Changes to a minibinder against methylated-DNA--protein-cysteine methyltransferase

The target was methylated-DNA--protein-cysteine methyltransferase, a repair protein that removes alkyl groups from guanine in DNA.

Target sequence: MKNANVYTIMPSKLGDVTLQANEEGLLGIWFETCTTKPDELGTEQASHPVLKQASVELNEYFDGNRQSFDVPLAAKGTDFQKQVWKALTTIPFGETWSYQELANAIGNPKAVRAVGLANGKNPISVIVPCHRVIGKSGKLTGYAGGLERKQALLKLEGIDV

Starting binder, 63 residues: QFNRDAPLSPTARAIFKGEARYFREEVRELRARGRDTRRRERQYRDDLRQVMSDEYVEEVLRQ

Predicted structure:
């Protein structure tokens, strides 16, 4: 009936992580300094089922004991953004794609820069794996949580960049 | 890493304009609730500058 936003803050080896959800699923995961973190989070409620599931799964991921996620996702954005974020979830743990490969995957091979911007606007860090997209040269660019965190996530996944 | 000075395809321009419209609606709603949106607007403009030339940024944000 009422679809109110709830949030919790979880510690991690990469700093505190804010998780936000509603009744449909997870709305966002932001590291402390993420540029995409909204001003208004809703009611703090660590006991909410979606937030509990996301916290457990993230802790398992950071411990090296999980490579994929089951928590329901409900990110908000334009149809194009959601198309990009859905395609990101198909990049396997421990693999990377180029921005061109991501553009190809959504059927818009001539929209690489739009795909790049949408990738950077990803509201659900880690679980929607925008950190797995890197430049064609292998150079790290653009990550809402900072390039140091992007590098750490890739290293956790066995990718030395 | 993108060549921000290269021309945008017609498809990319249309996508960016649609996303800018979505952003403007979000700003309008925040302002209606009395929120200060200036930081969010500066960040959005800076984000566009990472992927397109200043001329395209102005085109996308017009209207």
């Amino acid at each position: 009936m009422k679809n109110a936003n709830v949030y919790t803050i979880m510690p991690s080896k990469l700093g505190d992580v804010t998780l936000q959800a509603n009744e449909e699923g997870l709305l966002g995961i932001w590291f402390e300094t993420c540029t995409t973190k909204p001003d208004e989070l809703g009611t703090e409620q660590a006991s909410h089922p979606v937030l509990k599931q996301a916290s457990v799964e993230l802790n398992e991921y950071f411990d090296g004991n999980r490579q994929s996620f089951d928590v329901p996702l409900a990110a908000k954005g334009t149809d194009f953004q959601k198309q990009v974020w859905k395609a990101l979830t198909t990049i396997p743990f421990g693999e990377t794609w180029s921005y061109q490969e991501l553009a190809n995957a959504i059927g818009n091979p001539k929209a690489v820069r739009a795909v790049g911007l949408a990738n950077g606007k990803n509201p659900i860090s880690v679980i929607v794996p925008c950190h797995r997209v890197i430049g064609k040269s292998g150079k790290l660019t653009g990550y809402a949580g900072g390039l140091e965190r992007k590098q750490a996530l890739l290293k956790l996944e066995g990718i030395d960049v | 890493q993108f060549n921000r000075d290269a021309p945008l395809s017609p498809t990319a321009r249309a996508i960016f304009k649609g996303e800018a419209r979505y952003f403007r609606e979000e700003v309008r709603e925040l302002r209606a609730r009395g929120r200060d949106t200036r930081r969010r607007e500066r960040q959005y403009r800076d984000d566009l500058r990472q992927v397109m030339s200043d001329e395209y940024v102005e085109e996308v944000l017009r209207q």

The site on the target comprised a helical stretch bearing Val112, Arg113, Ala114, Gly116, Leu117 and Lys121, the helical residues Phe80, Gln81 and Tyr99, and surrounding loops that included Thr35, Asp39, Gly77 and Thr78. The binder met it with an N-terminal loop and two helices. All structures and binding outcomes described here were computed by a prediction model, and none was measured. Each design was made from the incumbent, the best design up to that point, and compared with it. Every change was to the binder.

Design 1 carried Asn3→Gln, in the N-terminal loop, where the backbone of Asn3 hydrogen-bonded to target Arg113. The change was predicted to hurt binding severely. The model could no longer place the binder reliably. Since glutamine has the same backbone groups, the shorter asparagine side chain may have been needed to shape the loop.

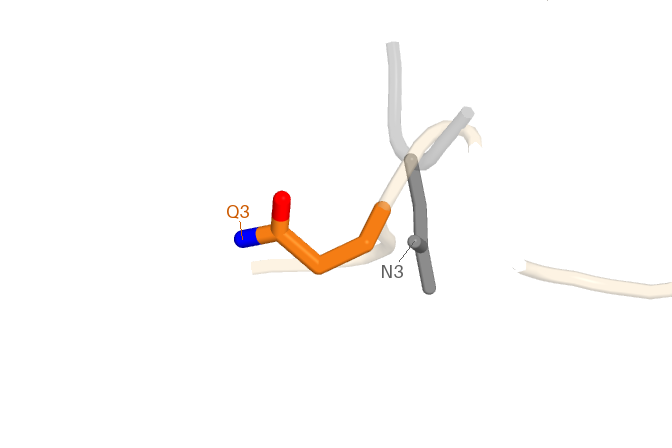
Asn3→Gln overlaid on the incumbent's pose, with the old side chain gray and the new one orange; target residues, blue in the close-ups, are too distant to appear here. Here and below, any dashes link polar atoms that lie close in one sampled model; the description keeps to bonds found in a majority of the models.

Design 2 combined Asp5→Val + Tyr44→Phe, in the N-terminal loop and the second helix. Neither original residue touched the target consistently. According to the model, the pair likely diminished binding greatly, and no dependable complex emerged. Both changes removed polar groups that may have supported the binder's own structure, but their effects could not be separated.

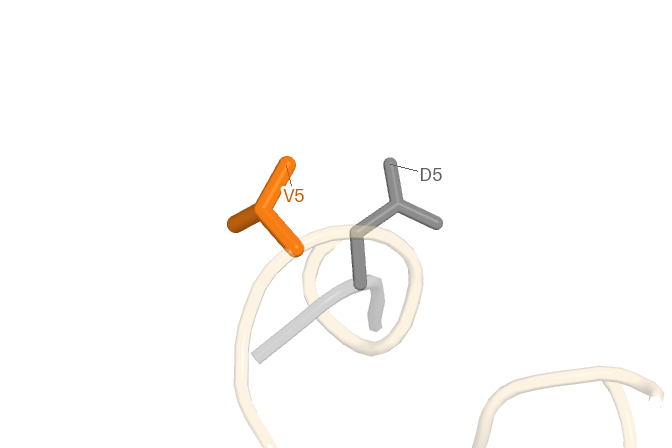
Asp5→Val, with no target residue near enough to be drawn.

Design 3 carried Tyr22→Gln + Arg39→Gln. Tyr22, in the first helix, lay against target Thr78, and Arg39, in the second, formed a salt bridge with target Asp39. Predicted binding came out about equal to that of the incumbent, which was retained. Gln22 still met Thr78, while Gln39 made no lasting contact. Binder Ala12 reached target Ala111, whereas Leu8 lost target Arg113 and Ile15 lost target Ala114. Neither the aromatic ring nor this salt bridge appeared essential.

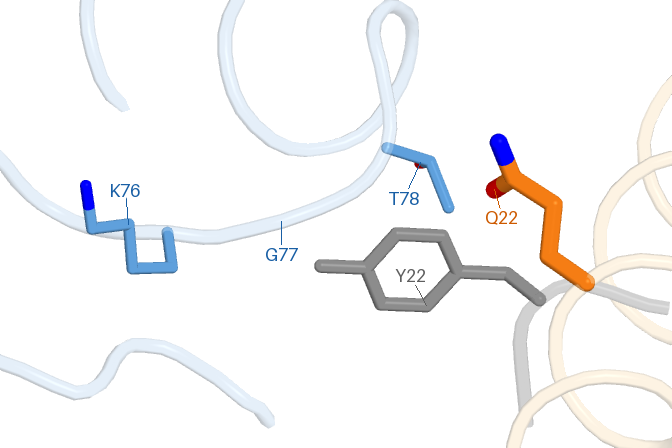
Tyr22→Gln beside target Lys76, Gly77 and Thr78.

Design 4 introduced Pro7→Gln + Leu48→Ser. The backbone of Pro7, in the loop, hydrogen-bonded to target Arg113, and Leu48, in the second helix, grazed target Leu117. The computed verdict was a large loss, with no well-defined binding position. Removing proline could have loosened the loop, and serine could have weakened the helix's hydrophobic packing; either might have been responsible.

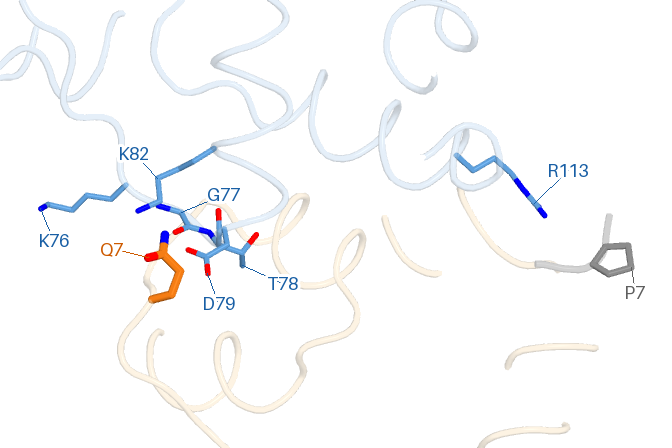
Pro7→Gln overlaid on the incumbent's pose, with target residues including Thr78 and Arg113.

Design 5 carried Arg40→Ile, in the second helix, where Arg40 formed a salt bridge with target Asp39. The change was predicted to hurt binding greatly, and the binder's placement became uncertain. Isoleucine cannot pair with a carboxylate, and its branched side chain suits a helix less well. Arg40 thus seemed to matter more than the neighboring Arg39.

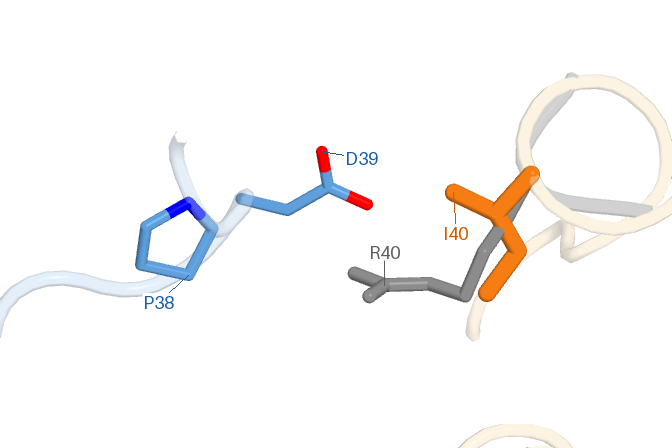
Arg40→Ile overlaid on the incumbent's pose, near target Pro38 and Asp39.

Design 6 combined Leu48→Trp + Met52→Gln. Leu48 lightly touched target Leu117, and Met52, in the loop after the second helix, lightly touched target Arg113. The model indicated that binding was likely much diminished, and it settled on no reliable arrangement. Tryptophan may have been too bulky, or glutamine too polar, for this edge of the interface.

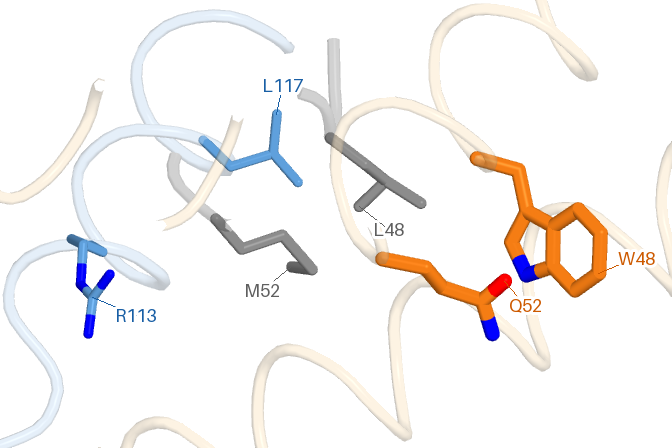
Leu48→Trp + Met52→Gln overlaid on the incumbent's pose, with target Arg113 and Leu117.

Design 7 carried Asp5→Gln alone, at a loop position with no persistent target contact. Predicted binding came out far weaker than for the incumbent. Gln5 made no persistent contact either, so the contacts did not explain the result. Together with design 2, it suggested that the short, charged aspartate helped organize the loop.

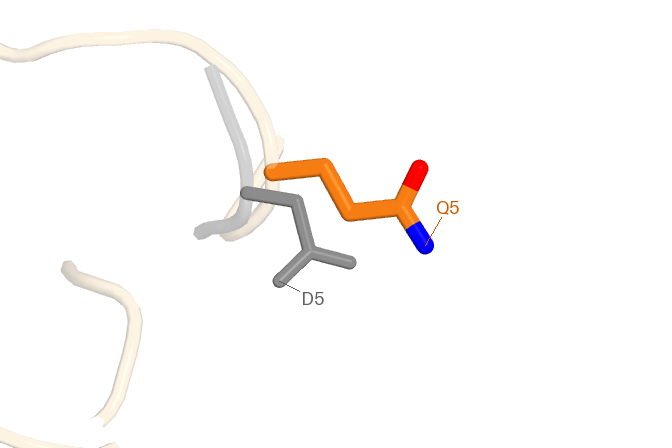
Asp5→Gln with the earlier binder overlaid on the new pose and no target residue close enough to show.

Design 8 introduced Glu19→Ser in the first helix, where Glu19 rested against target Thr78. The prediction was a large loss, and the complex was no longer well defined. Serine was probably too short to reach the target, and it also favors helices less than glutamate does.

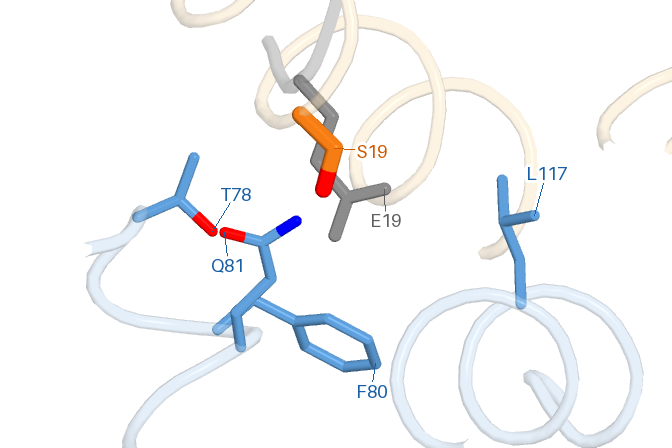
Glu19→Ser overlaid on the incumbent's pose, with target Thr78, Phe80, Gln81 and Leu117.

Design 9 carried Leu48→Lys, replacing the residue that grazed target Leu117. The change was predicted to hurt binding badly, leaving no credible docked position. Serine, tryptophan and lysine had now all appeared here in much poorer designs, although only lysine was tested alone. A medium-sized hydrophobic side chain may have been needed, perhaps as much for the binder's fold as for the interface.

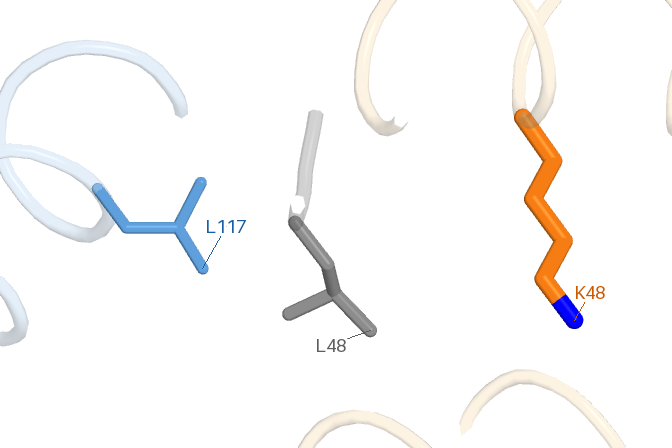
Leu48→Lys overlaid on the incumbent's pose, next to target Leu117.

Design 10 carried Phe2→Pro. In the N-terminal loop, Phe2 packed against target Tyr99, Val112, Arg113 and Gly116. By the model's account, the change likely diminished binding. Pro2 only brushed Arg113, although binder Glu19 gained a contact with target Gln81. Proline's small ring presumably could not cover the largely nonpolar patch that the phenyl ring had occupied.

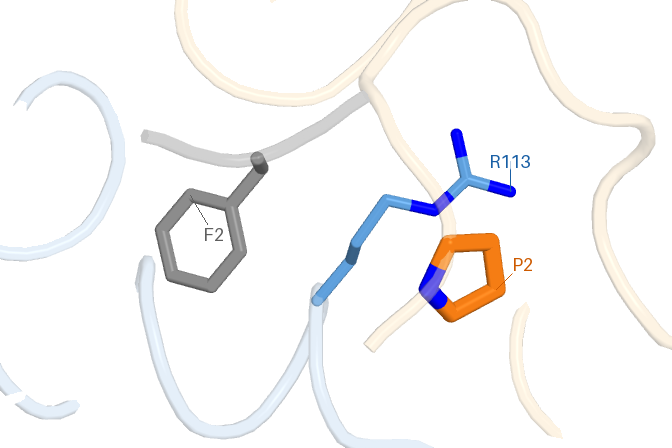
Phe2→Pro near target Arg113, with the earlier binder overlaid on the new pose.

Design 11 introduced Arg33→His in the first helix, where Arg33 had no regular contact with the target. Predicted binding came out stronger than for the incumbent, and this design replaced it. His33 also stayed clear of the target, but binder Gln43 now lay against target Thr35, while Leu8 lost its contact with target Arg113. The benefit was probably indirect, and the contacts offered no clear explanation.

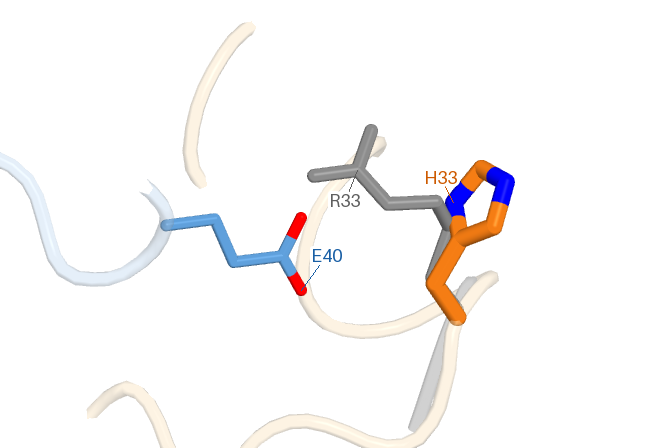
Arg33→His with target Glu40.

Design 12 combined Phe16→Asp + Glu19→Asp, both in the first helix. Phe16 packed against target Arg113, Ala114 and Leu117, while Glu19 in this incumbent only skimmed target Thr78, Gln81 and Leu117. The computed verdict was a large loss, with no trustworthy placement. A carboxylate in place of a phenyl ring would suit this hydrophobic surface poorly, but shortening residue 19 may also have contributed, as in design 8.

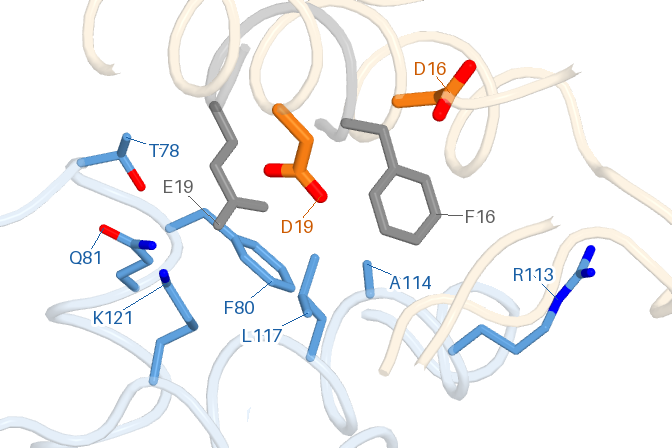
Phe16→Asp + Glu19→Asp overlaid on the incumbent's pose, with target residues including Thr78, Gln81, Arg113, Ala114 and Leu117.

Design 13 carried Ala12→Glu + Met52→Ile. Ala12, in the first helix, had no stable target contact, and Met52 made only a glancing one with target Arg113. The pair was predicted to help binding, and the design became the incumbent, with His33 retained. Glu12 formed a salt bridge with Arg113 and Ile52 packed against it, while the backbone of binder Val51 lost its hydrogen bond to that residue. An acid for the arginine's charge and a hydrophobic group for its side chain plausibly complemented each other, although neither change was tested alone.

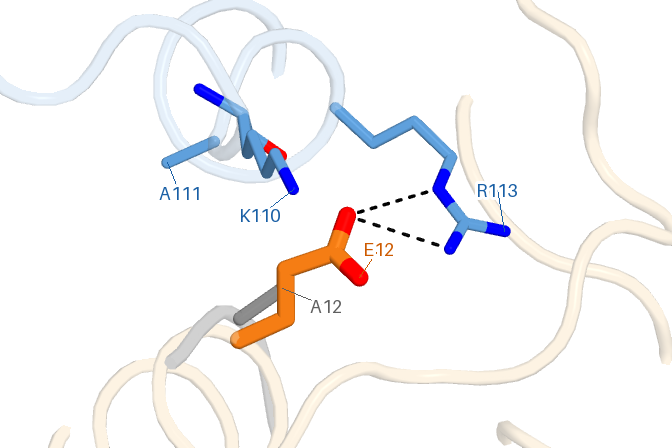
Ala12→Glu with target Lys110, Ala111 and Arg113.

Design 14 introduced Phe2→Gln + Ile15→Tyr. Phe2 covered target Tyr99, Val112, Arg113 and Gly116, and Ile15, in the first helix, sat against target Phe80 and Ala114. The model suggested that binding was likely much diminished. Gln2 kept only Val112 and Arg113. Tyr15 retained both of isoleucine's partners, added target Ala111 and Asn108, and hydrogen-bonded to the latter. Binder Glu12 also gained packing with Ala111, and Tyr44 and Asp47 with target Lys121. The added contacts apparently did not offset the loss of the Phe2 ring, though tyrosine's bulk may itself have been costly.

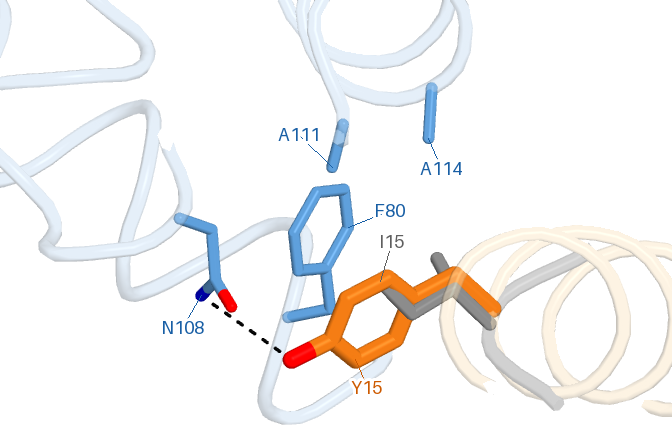
Ile15→Tyr among target Phe80, Asn108, Ala111 and Ala114.

Design 15 carried Ile52→Lys, at the loop position that packed against target Arg113. Predicted binding came out far weaker than for the incumbent. Lys52 held no lasting contact, binder Phe16 lost Arg113 and Leu117, and the backbone of binder Arg4 lost a hydrogen bond to Arg113. Binder Glu12 gained packing with target Ala111 and a hydrogen bond to the Arg113 backbone, and binder Arg39 bonded to the backbone of target Lys37. Lysine probably both removed hydrophobic packing and repelled Arg113, in keeping with a preference for a nonpolar residue here.

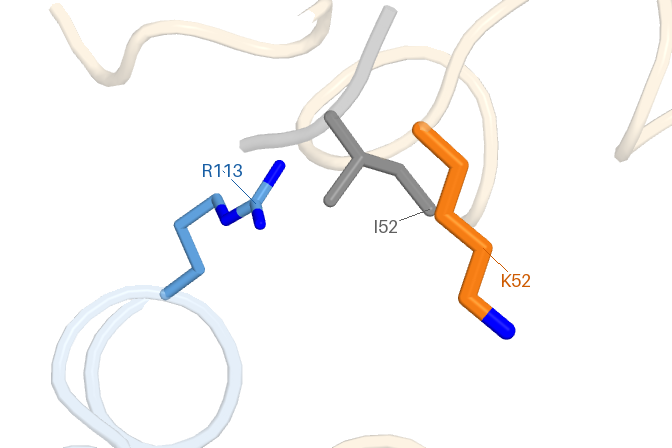
Ile52→Lys near target Arg113.

Design 16 combined Ile15→Met + Gly18→Ala in the first helix. Ile15 lay against target Phe80 and Ala114, and Gly18 just reached target Thr78. The computed verdict was a loss. Met15 kept both partners and added target Ala111, while Ala18 had no consistent contact. Flexible methionine may have fitted less snugly, or the new methyl group may have hindered close approach, but the contacts did not settle the cause.

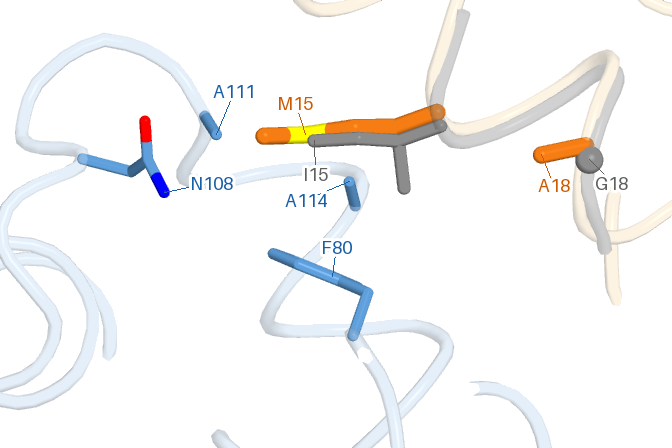
Ile15→Met + Gly18→Ala with target Phe80, Asn108, Ala111 and Ala114.

Design 17 carried Gln1→His + Asp47→Ile. Gln1 brushed target Thr141, and Asp47, in the second helix, formed a salt bridge with target Lys121. The pair was predicted to hurt binding. His1 still only brushed Thr141. Ile47 and binder Leu48 now packed against target Leu117, but the salt bridge was gone, as was the hydrogen bond from the binder's Arg4 backbone to target Arg113. The extra hydrophobic contact probably did not repay the lost charge pair, although an effect of His1 could not be excluded.

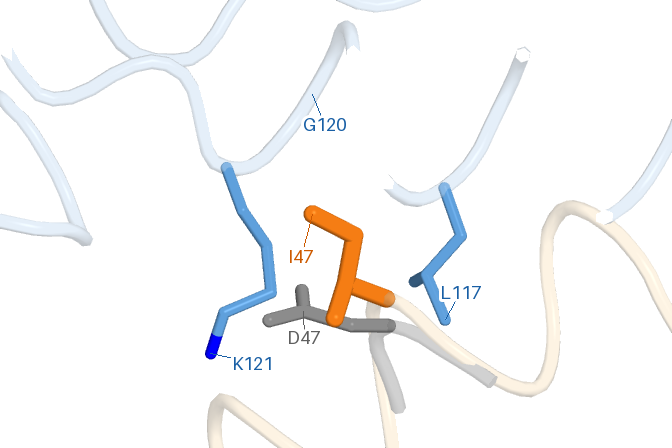
Asp47→Ile with target Leu117, Gly120 and Lys121.

The best design overall was design 13, which differed from the start by Ala12→Glu + Arg33→His + Met52→Ile. It was predicted to bind far better than the starting binder, and its interface was modelled with confidence.

Final binder sequence: QFNRDAPLSPTERAIFKGEARYFREEVRELRAHGRDTRRRERQYRDDLRQVISDEYVEEVLRQ

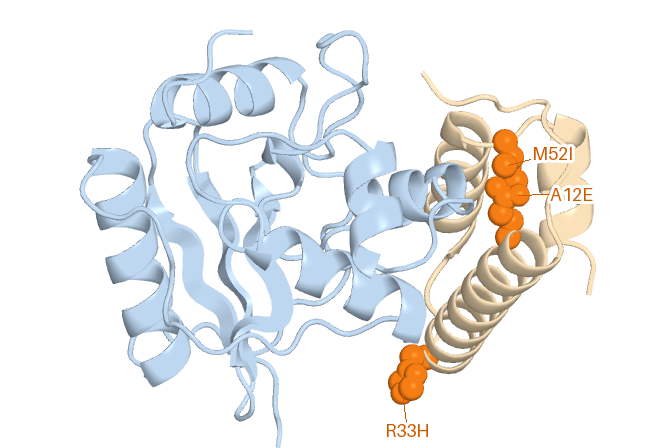
The final complex, with the target pale blue, the binder pale orange and the side chains that differ from the start shown as orange spheres.

The predictions favored a binder that surrounded target Arg113, with backbone hydrogen bonds from binder residues 3, 4, 6 and 7, an acid at position 12, and hydrophobic packing from Phe2, Phe16, Val51 and Ile52. They also favored covering the adjacent nonpolar surface, with an aromatic ring at position 2 against target Tyr99, Val112 and Gly116, another at 16 against target Ala114 and Leu117, and isoleucine at 15 against target Phe80 and Ala114. Toward the edges, the preferred design paired binder Arg40 with target Asp39 and binder Asp47 with target Lys121, and kept a long glutamate at 19 against target Gln81. Binder positions 22 and 39 tolerated glutamine when changed together, and histidine was preferred to arginine at 33.

The predictions argued against a positive charge at position 52, loss of the ring at 2, shorter side chains at 19, and isoleucine in place of the charge at 40 or, less certainly, at 47. They also argued against disturbing binder Asn3, Asp5, Leu48 and possibly Pro7, whose side chains may have held the binder in shape. Additional contacts were not in themselves a sign of stronger predicted binding.